The target is a CHC2 zinc finger domain-containing protein from Leptospira.

Target sequence: MSNRPRPTLDDLKRTVDLVALIRSYGIELKGHGKNFVGRCPFHEDRTPSFIVTPSKNLWHCMGACQTGGSAIDFVMKKEGLRIRDAILKLKKIQNTTSIERKKKQIQAPTPEKE

Starting minibinder sequence: SYVDRIVKNAEKMDRDKFIKFKVLTALQLYDDGIDPNEISYNLKRATKGYKVMKRTGSKSKLKRELRLIEKRMGKHFMRVMARTAKKVAQ

The two are predicted to dock like this:
């Protein structure tokens, strides 16, 4: 399982922890039933209008921008990236997170300094 | 009708209440298993009708969009919208 080939586009859309990704941009998300709600990062509304649905791994804004999508779409819009660059960034983020998670599980960073 | 109920309550909503109405409607419909893209599309159409009503006083576009939503999504979608609209408008 851990030696899978590089993920396809669909694999990225399904396996990226969208809540964690969005929070990594400093966006506050609060639980609300099966979903998460926060202020949309793409427009200025005072009403929390940004919904993340972890079960579908999708986000949607119900406010001014009325857009939505996958983790790829989020990175494209948040960073102003073309789809290829957003995919590359997500792969880099996911790879870095996996490495950091393994280091924390085994030991703090020091043991791997040899 | 669900259409008339939704329009009546939406008339009472300012912009922030209408956004709250959309969020709460979407959250319930997500929990009910309805496709998030279908929810987003239909609420976007309702928003267009709402904006016309607030700008001009005319309810006709909102009524038309709501009738189309009922046709596309069925009575459950409309029931959730109507119940939520009543709650938010209070």
């Amino acid at each position: 399982m851990s030696n899978r080939p590089r993920p396809t586009l669909d694999d990225l859309k399904r396996t990226v922890d969208l809540v964690a990704l969005i929070r990594s941009y400093g966006i506050e998300l609060k639980g609300h039933g099966k979903n998460f709600v926060g202020r949309c990062p793409f427009h200025e509304d005072r009403t929390p209008s940004f919904i993340v649905t972890p079960s579908k791994n999708l986000w949607h804004c119900m406010g001014a921008c009325q857009t939505g999508g996958s983790a790829i779409d989020f990175v494209m819009k948040k960073e102003g990236l073309r789809i290829r660059d957003a995919i590359l960034k997500l792969k880099k983020i996911q790879n870095t997170t996996s490495i950091e998670r393994k280091k924390k599980q085994i030991q703090a960073p020091t043991p791997e300094k040899e | 009708s669900y259409v008339d109920r939704i329009v009546k309550n939406a008339e009472k909503m300012d912009r922030d209440k209408f956004i709250k109405f959309k969020v709460l409607t979407a959250l319930q419909l997500y929990d009910d298993g309805i496709d998030p893209n279908e929810i987003s599309y239909n609420l976007k159409r309702a928003t267009k009708g709402y904006k016309v009503m607030k700008r001009t006083g005319s309810k006709s576009k909102l009524k038309r969009e709501l009738r189309l939503i009922e046709k596309r999504m069925g009575k459950h979608f409309m029931r959730v919208m109507a119940r939520t609209a009543k709650k938010v408008a209070q």

Nothing here is measured; all structures and effects on binding are computed predictions.

In round 1, Ser40Phe likely wins on binding against the starting design, by a wide margin. Ser40, in binder helix 3, contacts only target His60, whereas the phenyl ring also reaches Met62, Gln66 and Thr67, and binder Lys44 gains a hydrogen bond to the target's Gln66 backbone. The ring probably buries surface that serine is too small to cover. This design becomes the parent, on which further changes are made.

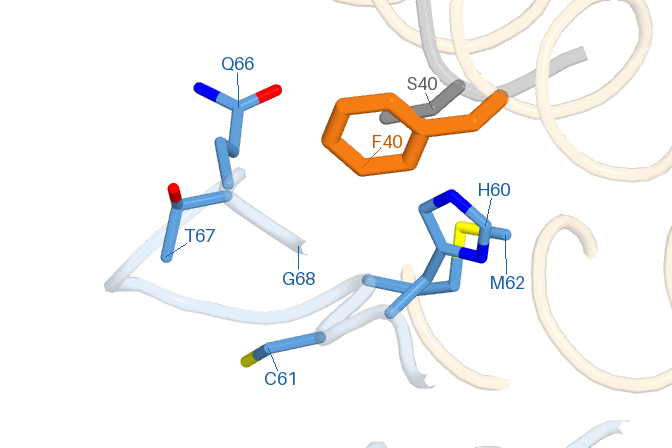
Ser40Phe near target His60, Met62, Gln66 and Thr67, with the old side chain gray, the new one orange and target residues blue. Dashes in these pictures mark polar contacts in a single prediction; only those that persist from model to model count as bonds in the text.

In round 2, predicted binding under Arg15Asn+Phe40Gln is impaired, and the parent stays. Position 15, in binder helix 2, loses its salt bridge to target Asp45. Gln40 still meets target His60 and Met62 and hydrogen-bonds to the Cys61 backbone, but gives up Gln66 and Thr67. Either change could be responsible.

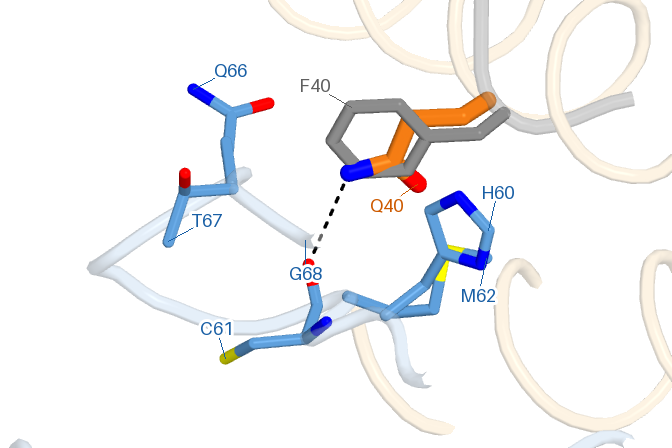
Phe40Gln near target His60, Cys61, Met62, Gln66 and Thr67.

In round 3, Lys44Asn would seem to leave predicted affinity lower, and it is dropped. Lys44, in helix 3, lies against target Gln66 and bonds to its backbone. Asparagine makes a hydrogen bond to Gln66 without the packing, suggesting that lysine's long aliphatic stem is useful.

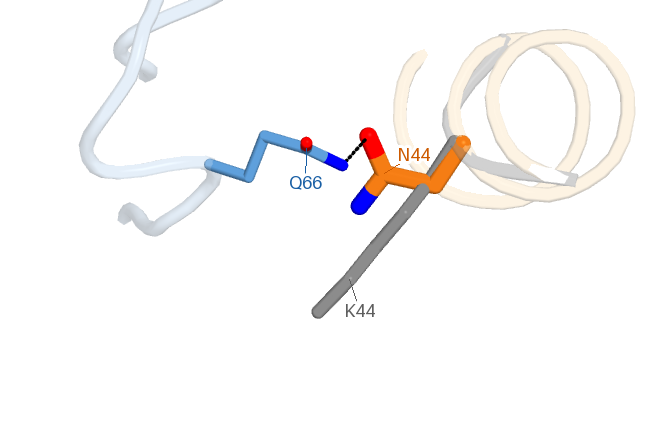
Lys44Asn beside target Gln66.

In round 4, Lys44Phe is computed to be strongly unfavorable and is rejected. The variant cannot be placed reliably on the target, so its contacts are unknown. A phenyl side chain cannot donate a hydrogen bond to target Gln66, but that explanation is tentative.

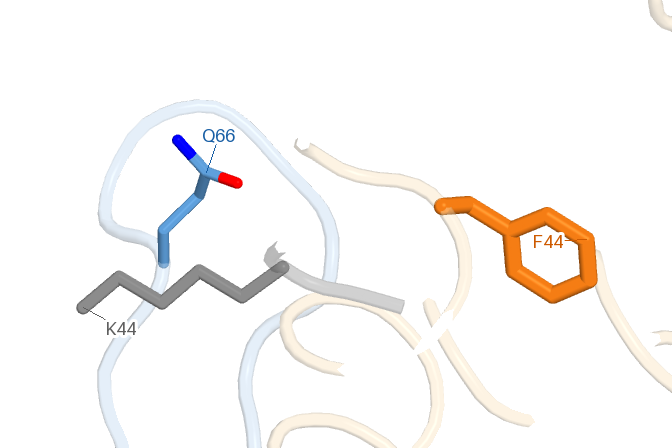
Lys44Phe, laid onto the parent's pose, beside target Gln66.

In round 5, Arg15Val+Lys22Arg likely makes a poorer binder than the parent and is not kept. Arg22, in helix 2, retains lysine's packing and backbone hydrogen bond with target Met62 and adds a bond to the Gly63 backbone. However, Val15 cannot pair with target Asp45, and binder Val23 and Leu43 lose touch with target Met62. The missing salt bridge recalls round 2, though neither round isolates it.

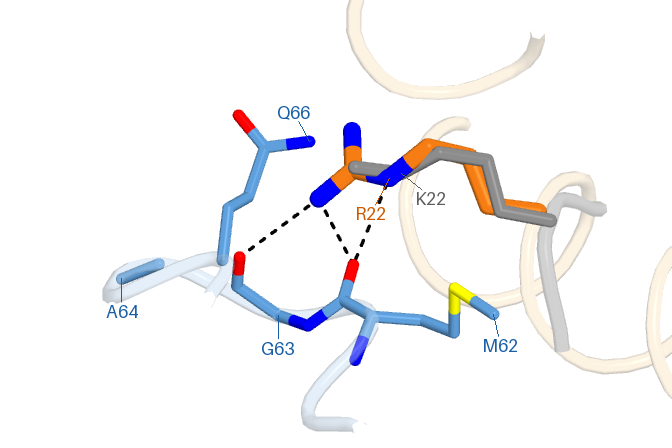
Lys22Arg near target Met62, Gly63, Ala64 and Gln66.

Round 6 tests Asp31Glu, and the binder is predicted to be tighter than the parent. Both acids, in helix 2, hydrogen-bond to the backbone of target Lys34. Elsewhere, binder Ile19 gains contact with target Ser49, and binder Val23 with target Ile51, so the longer side chain may let the helix settle more closely. The new parent carries Ser40Phe+Asp31Glu.

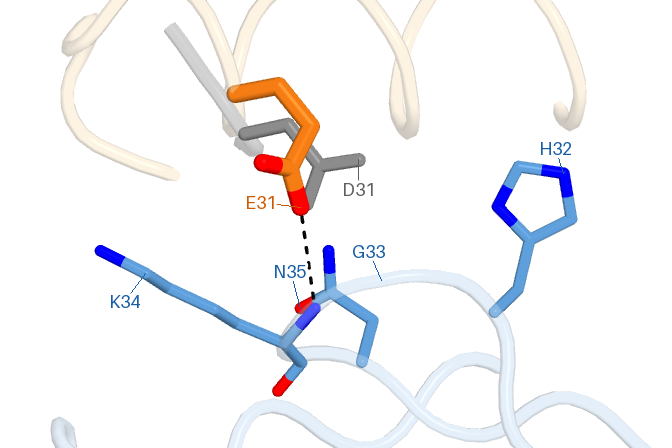
Asp31Glu near target His32, Gly33, Lys34 and Asn35.

Against this parent, Asn37Gly in round 7 is expected to lose on binding and is set aside. Asn37, in helix 3, hydrogen-bonds to target His60, while glycine makes no lasting contact. Its flexibility may also weaken the helix.

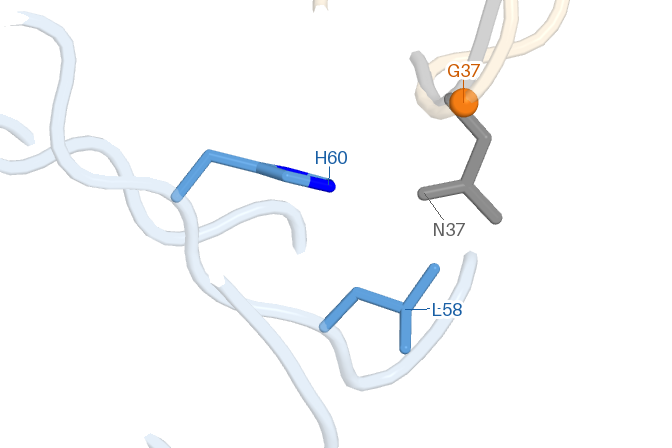
Asn37Gly near target Leu58 and His60.

In round 8, modelled binding under Ile19Ser is severely impaired, so isoleucine stays. From helix 2, Ile19 rests on target Thr47, Ser49 and Gly63; serine only grazes Thr47, and binder Val23 loses target Ile51. Although this patch is fairly polar, it appears to reward nonpolar bulk that covers it.

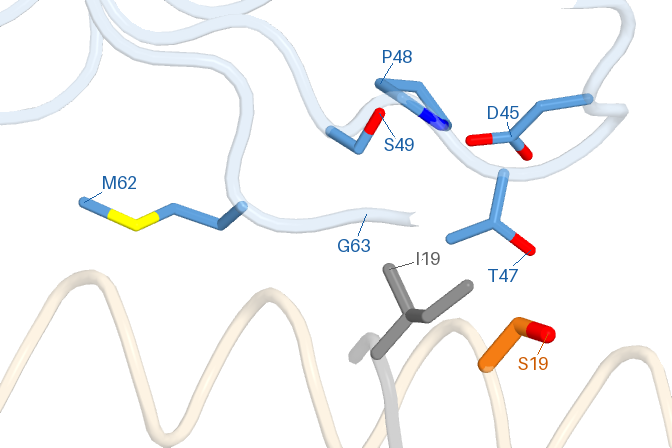
Ile19Ser near target Thr47, Pro48, Ser49 and Gly63.

In round 9, Asn37Gln appears to lower computed affinity and is discarded. The longer amide leans on target Leu58 instead of bonding to His60. Together with the glycine result, this suggests that position 37 needs a polar group at the appropriate reach.

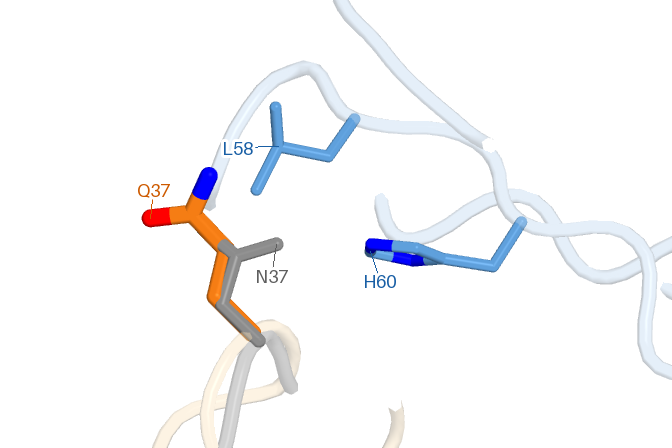
Asn37Gln near target Leu58 and His60.

In round 10, Phe40Thr is predicted to be highly unfavorable, and the parent stands. Threonine keeps target His60 but abandons Met62, Gln66 and Thr67. Binder Thr47 gains a hydrogen bond to target Gln66 while binder Lys44 loses its own, an exchange that apparently cannot make up for the missing ring.

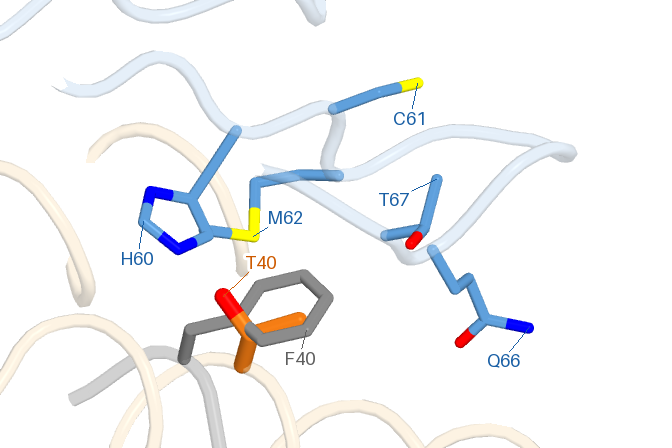
Phe40Thr near target His60, Met62, Gln66 and Thr67.

In round 11, Lys20Gln gives a binder modelled as on par with the parent, and it is not adopted. Either side chain at this helix 2 position merely brushes target Thr47, which probably explains why removing the charge matters little.

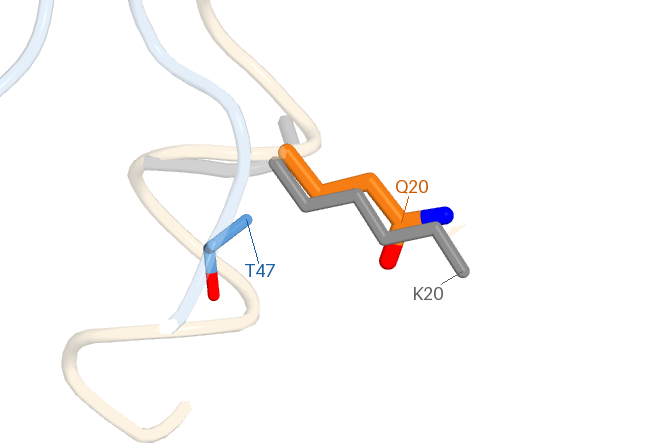
Lys20Gln beside target Thr47.

Round 12 tests Phe40Ser, and the binder is expected to be much looser than the parent. Restoring the starting residue shrinks its footprint to target His60 and again costs binder Lys44 its bond to the target backbone. Phe40 is retained, its advantage holding with Glu31 present.

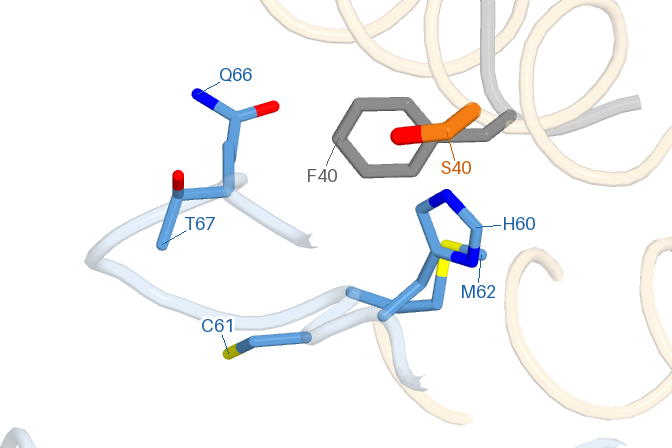
Phe40Ser near target His60, Met62, Gln66 and Thr67.

Against the parent, Val23Ala in round 13 loses heavily on predicted binding and is rejected. Val23, in helix 2, sits against target Ser49, Ile51 and Met62, whereas alanine only skims Pro48, Ile51 and Met62. Binder Ile19 and Leu43 also shed contacts. Removing valine's methyl groups probably leaves a gap in the hydrophobic center of the interface.

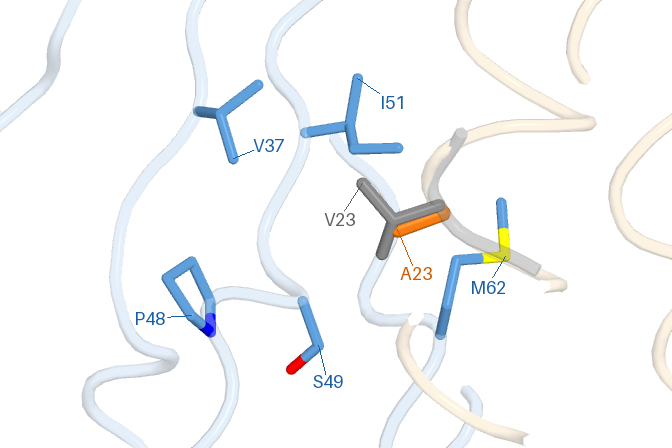
Val23Ala near target Pro48, Ser49, Ile51 and Met62.

In round 14, computed binding under Leu43Tyr is impaired, and leucine remains. Both residues contact target Met62 from helix 3, but with tyrosine, binder Lys44 no longer bonds to the target's Gln66 backbone. The larger ring may disturb its neighbor without gaining a new partner.

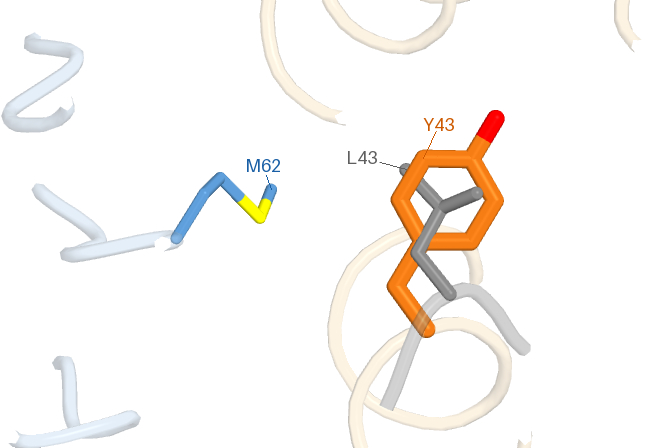
Leu43Tyr beside target Met62.

In round 15, Asp16Glu seems to leave predicted affinity where it was, and the parent is unchanged. Asp16, in helix 2, rests against target Arg46 and forms a salt bridge with it. Glutamate instead hydrogen-bonds to target Thr47, including its backbone, and lies near the like charge of Asp45. These gains and costs plausibly cancel.

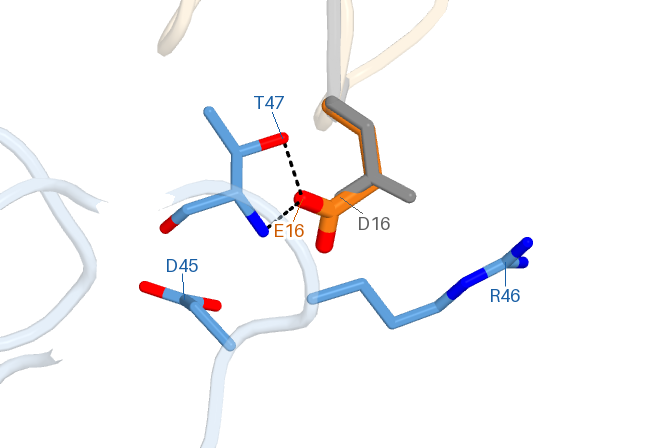
Asp16Glu near target Asp45, Arg46 and Thr47.

In round 16, Asp16His+Phe40Tyr is modelled as very unfavorable and is dropped. His16 trades the salt bridge with target Arg46 for a hydrogen bond to Thr47. Tyr40 bonds to the backbones of target Gln66 and Thr67 but leaves Met62, and binder Lys44 loses its backbone bond. The new polar contacts apparently fail to repay these losses, although the two changes cannot be judged separately.

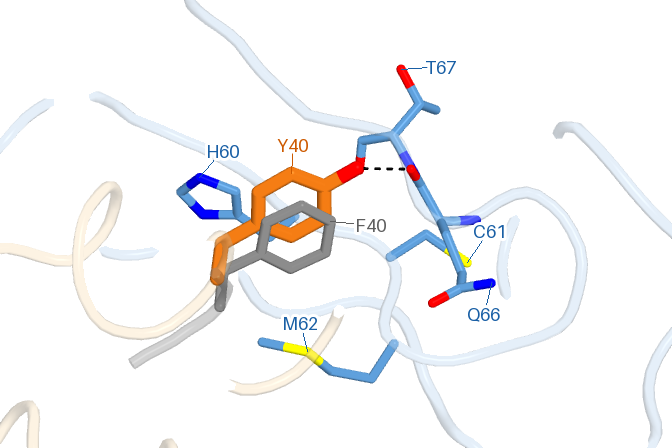
Phe40Tyr near target His60, Met62, Gln66 and Thr67.

In round 17, Leu27Arg+Asn37Asp is predicted to give a far poorer binder than the parent and is not carried forward. Leu27, in helix 2, covers target His32, Asn35, Val37 and Ile51. Arginine adds a hydrogen bond to His32 but loses Asn35 and Ile51, while binder Asp37 preserves the bond to target His60. Placing a charge beside nonpolar strand residues may be costly, but the new acid could also contribute.

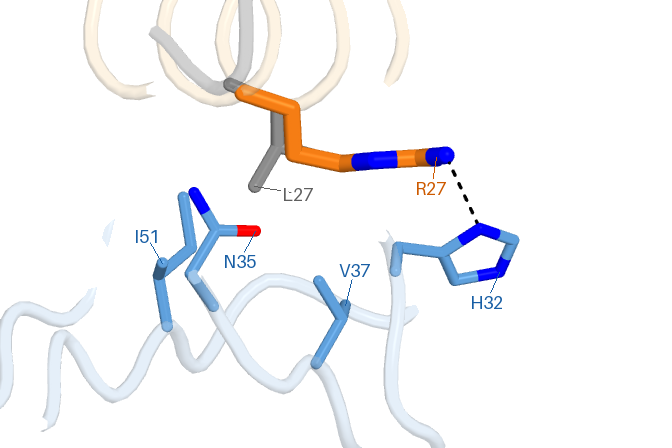
Leu27Arg near target His32, Asn35, Val37 and Ile51.

Round 18 tests Lys20Arg, and expected binding is level with that of the parent, which stays. Arginine, like lysine and glutamine, makes only glancing contact with target Thr47, consistent with a tolerant position at the rim.

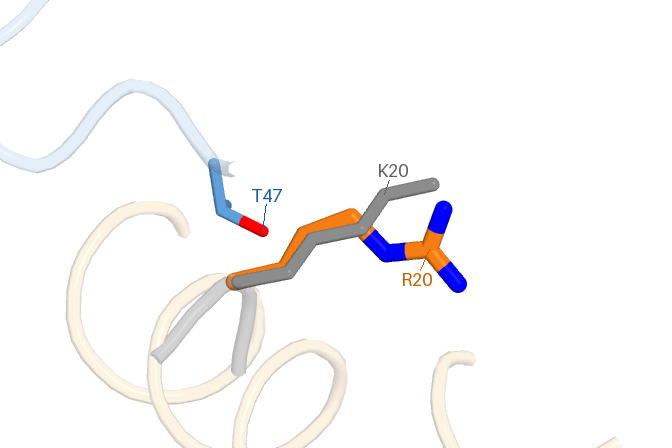
Lys20Arg beside target Thr47.

Against the parent, Ala26Phe+Leu27Val in round 19 wins on predicted binding and is kept. Ala26, in helix 2, scarcely reaches target Ile51 and Met62, whereas Phe26 packs against both and against His60. Val27 retains only target His32 from leucine's contacts, and binder Val23 now reaches target Val37. The ring may fill spare space while its smaller neighbor eases the fit, but neither change is tested alone.

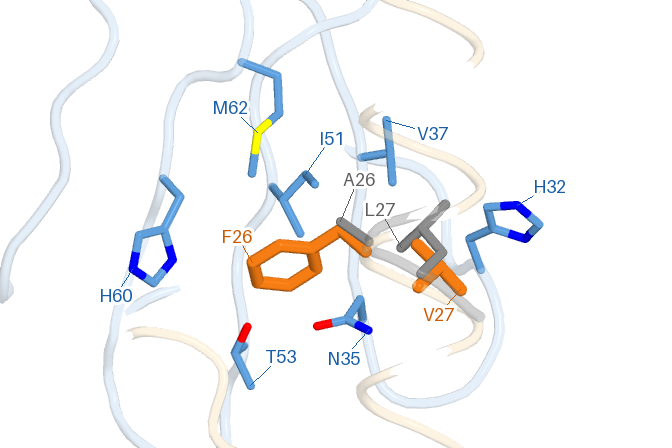
Ala26Phe+Leu27Val near target His32, Val37, Ile51, His60 and Met62.

The best design overall carries Ser40Phe+Asp31Glu+Ala26Phe+Leu27Val. It is predicted to bind far better than the starting design, and its interface is modelled with confidence.

Final sequence: SYVDRIVKNAEKMDRDKFIKFKVLTFVQLYEDGIDPNEIFYNLKRATKGYKVMKRTGSKSKLKRELRLIEKRMGKHFMRVMARTAKKVAQ

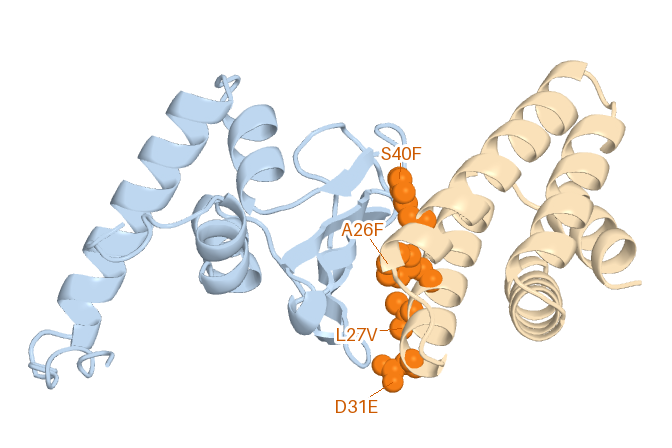
The final complex, with the target pale blue, the binder pale orange and side chains that differ from the start as orange spheres.

The predictions favor a binder that covers target Ser49, Ile51, His60 and Met62 with closely fitting nonpolar side chains. The clearest evidence supports binder Phe40, Ile19 and Val23, with Phe26 and Val27 favored as a pair. Around this center, polar side chains of suitable length are preferred: Glu31 for the backbone of target Lys34, Asn37 for target His60 and Lys44 for target Gln66. Binder Arg15 is probably worth keeping opposite target Asp45, while position 20 accepts glutamine or arginine and position 16 accepts either acid.

The predictions disfavor small residues at binder positions 19, 23 and 40, glycine or glutamine at 37, tyrosine at 43, and asparagine or phenylalanine at 44. Glutamine or tyrosine at 40 and arginine at 27 are also suspect, though seen only in paired changes. Across these rounds, giving up packing for a new hydrogen bond never improves predicted binding.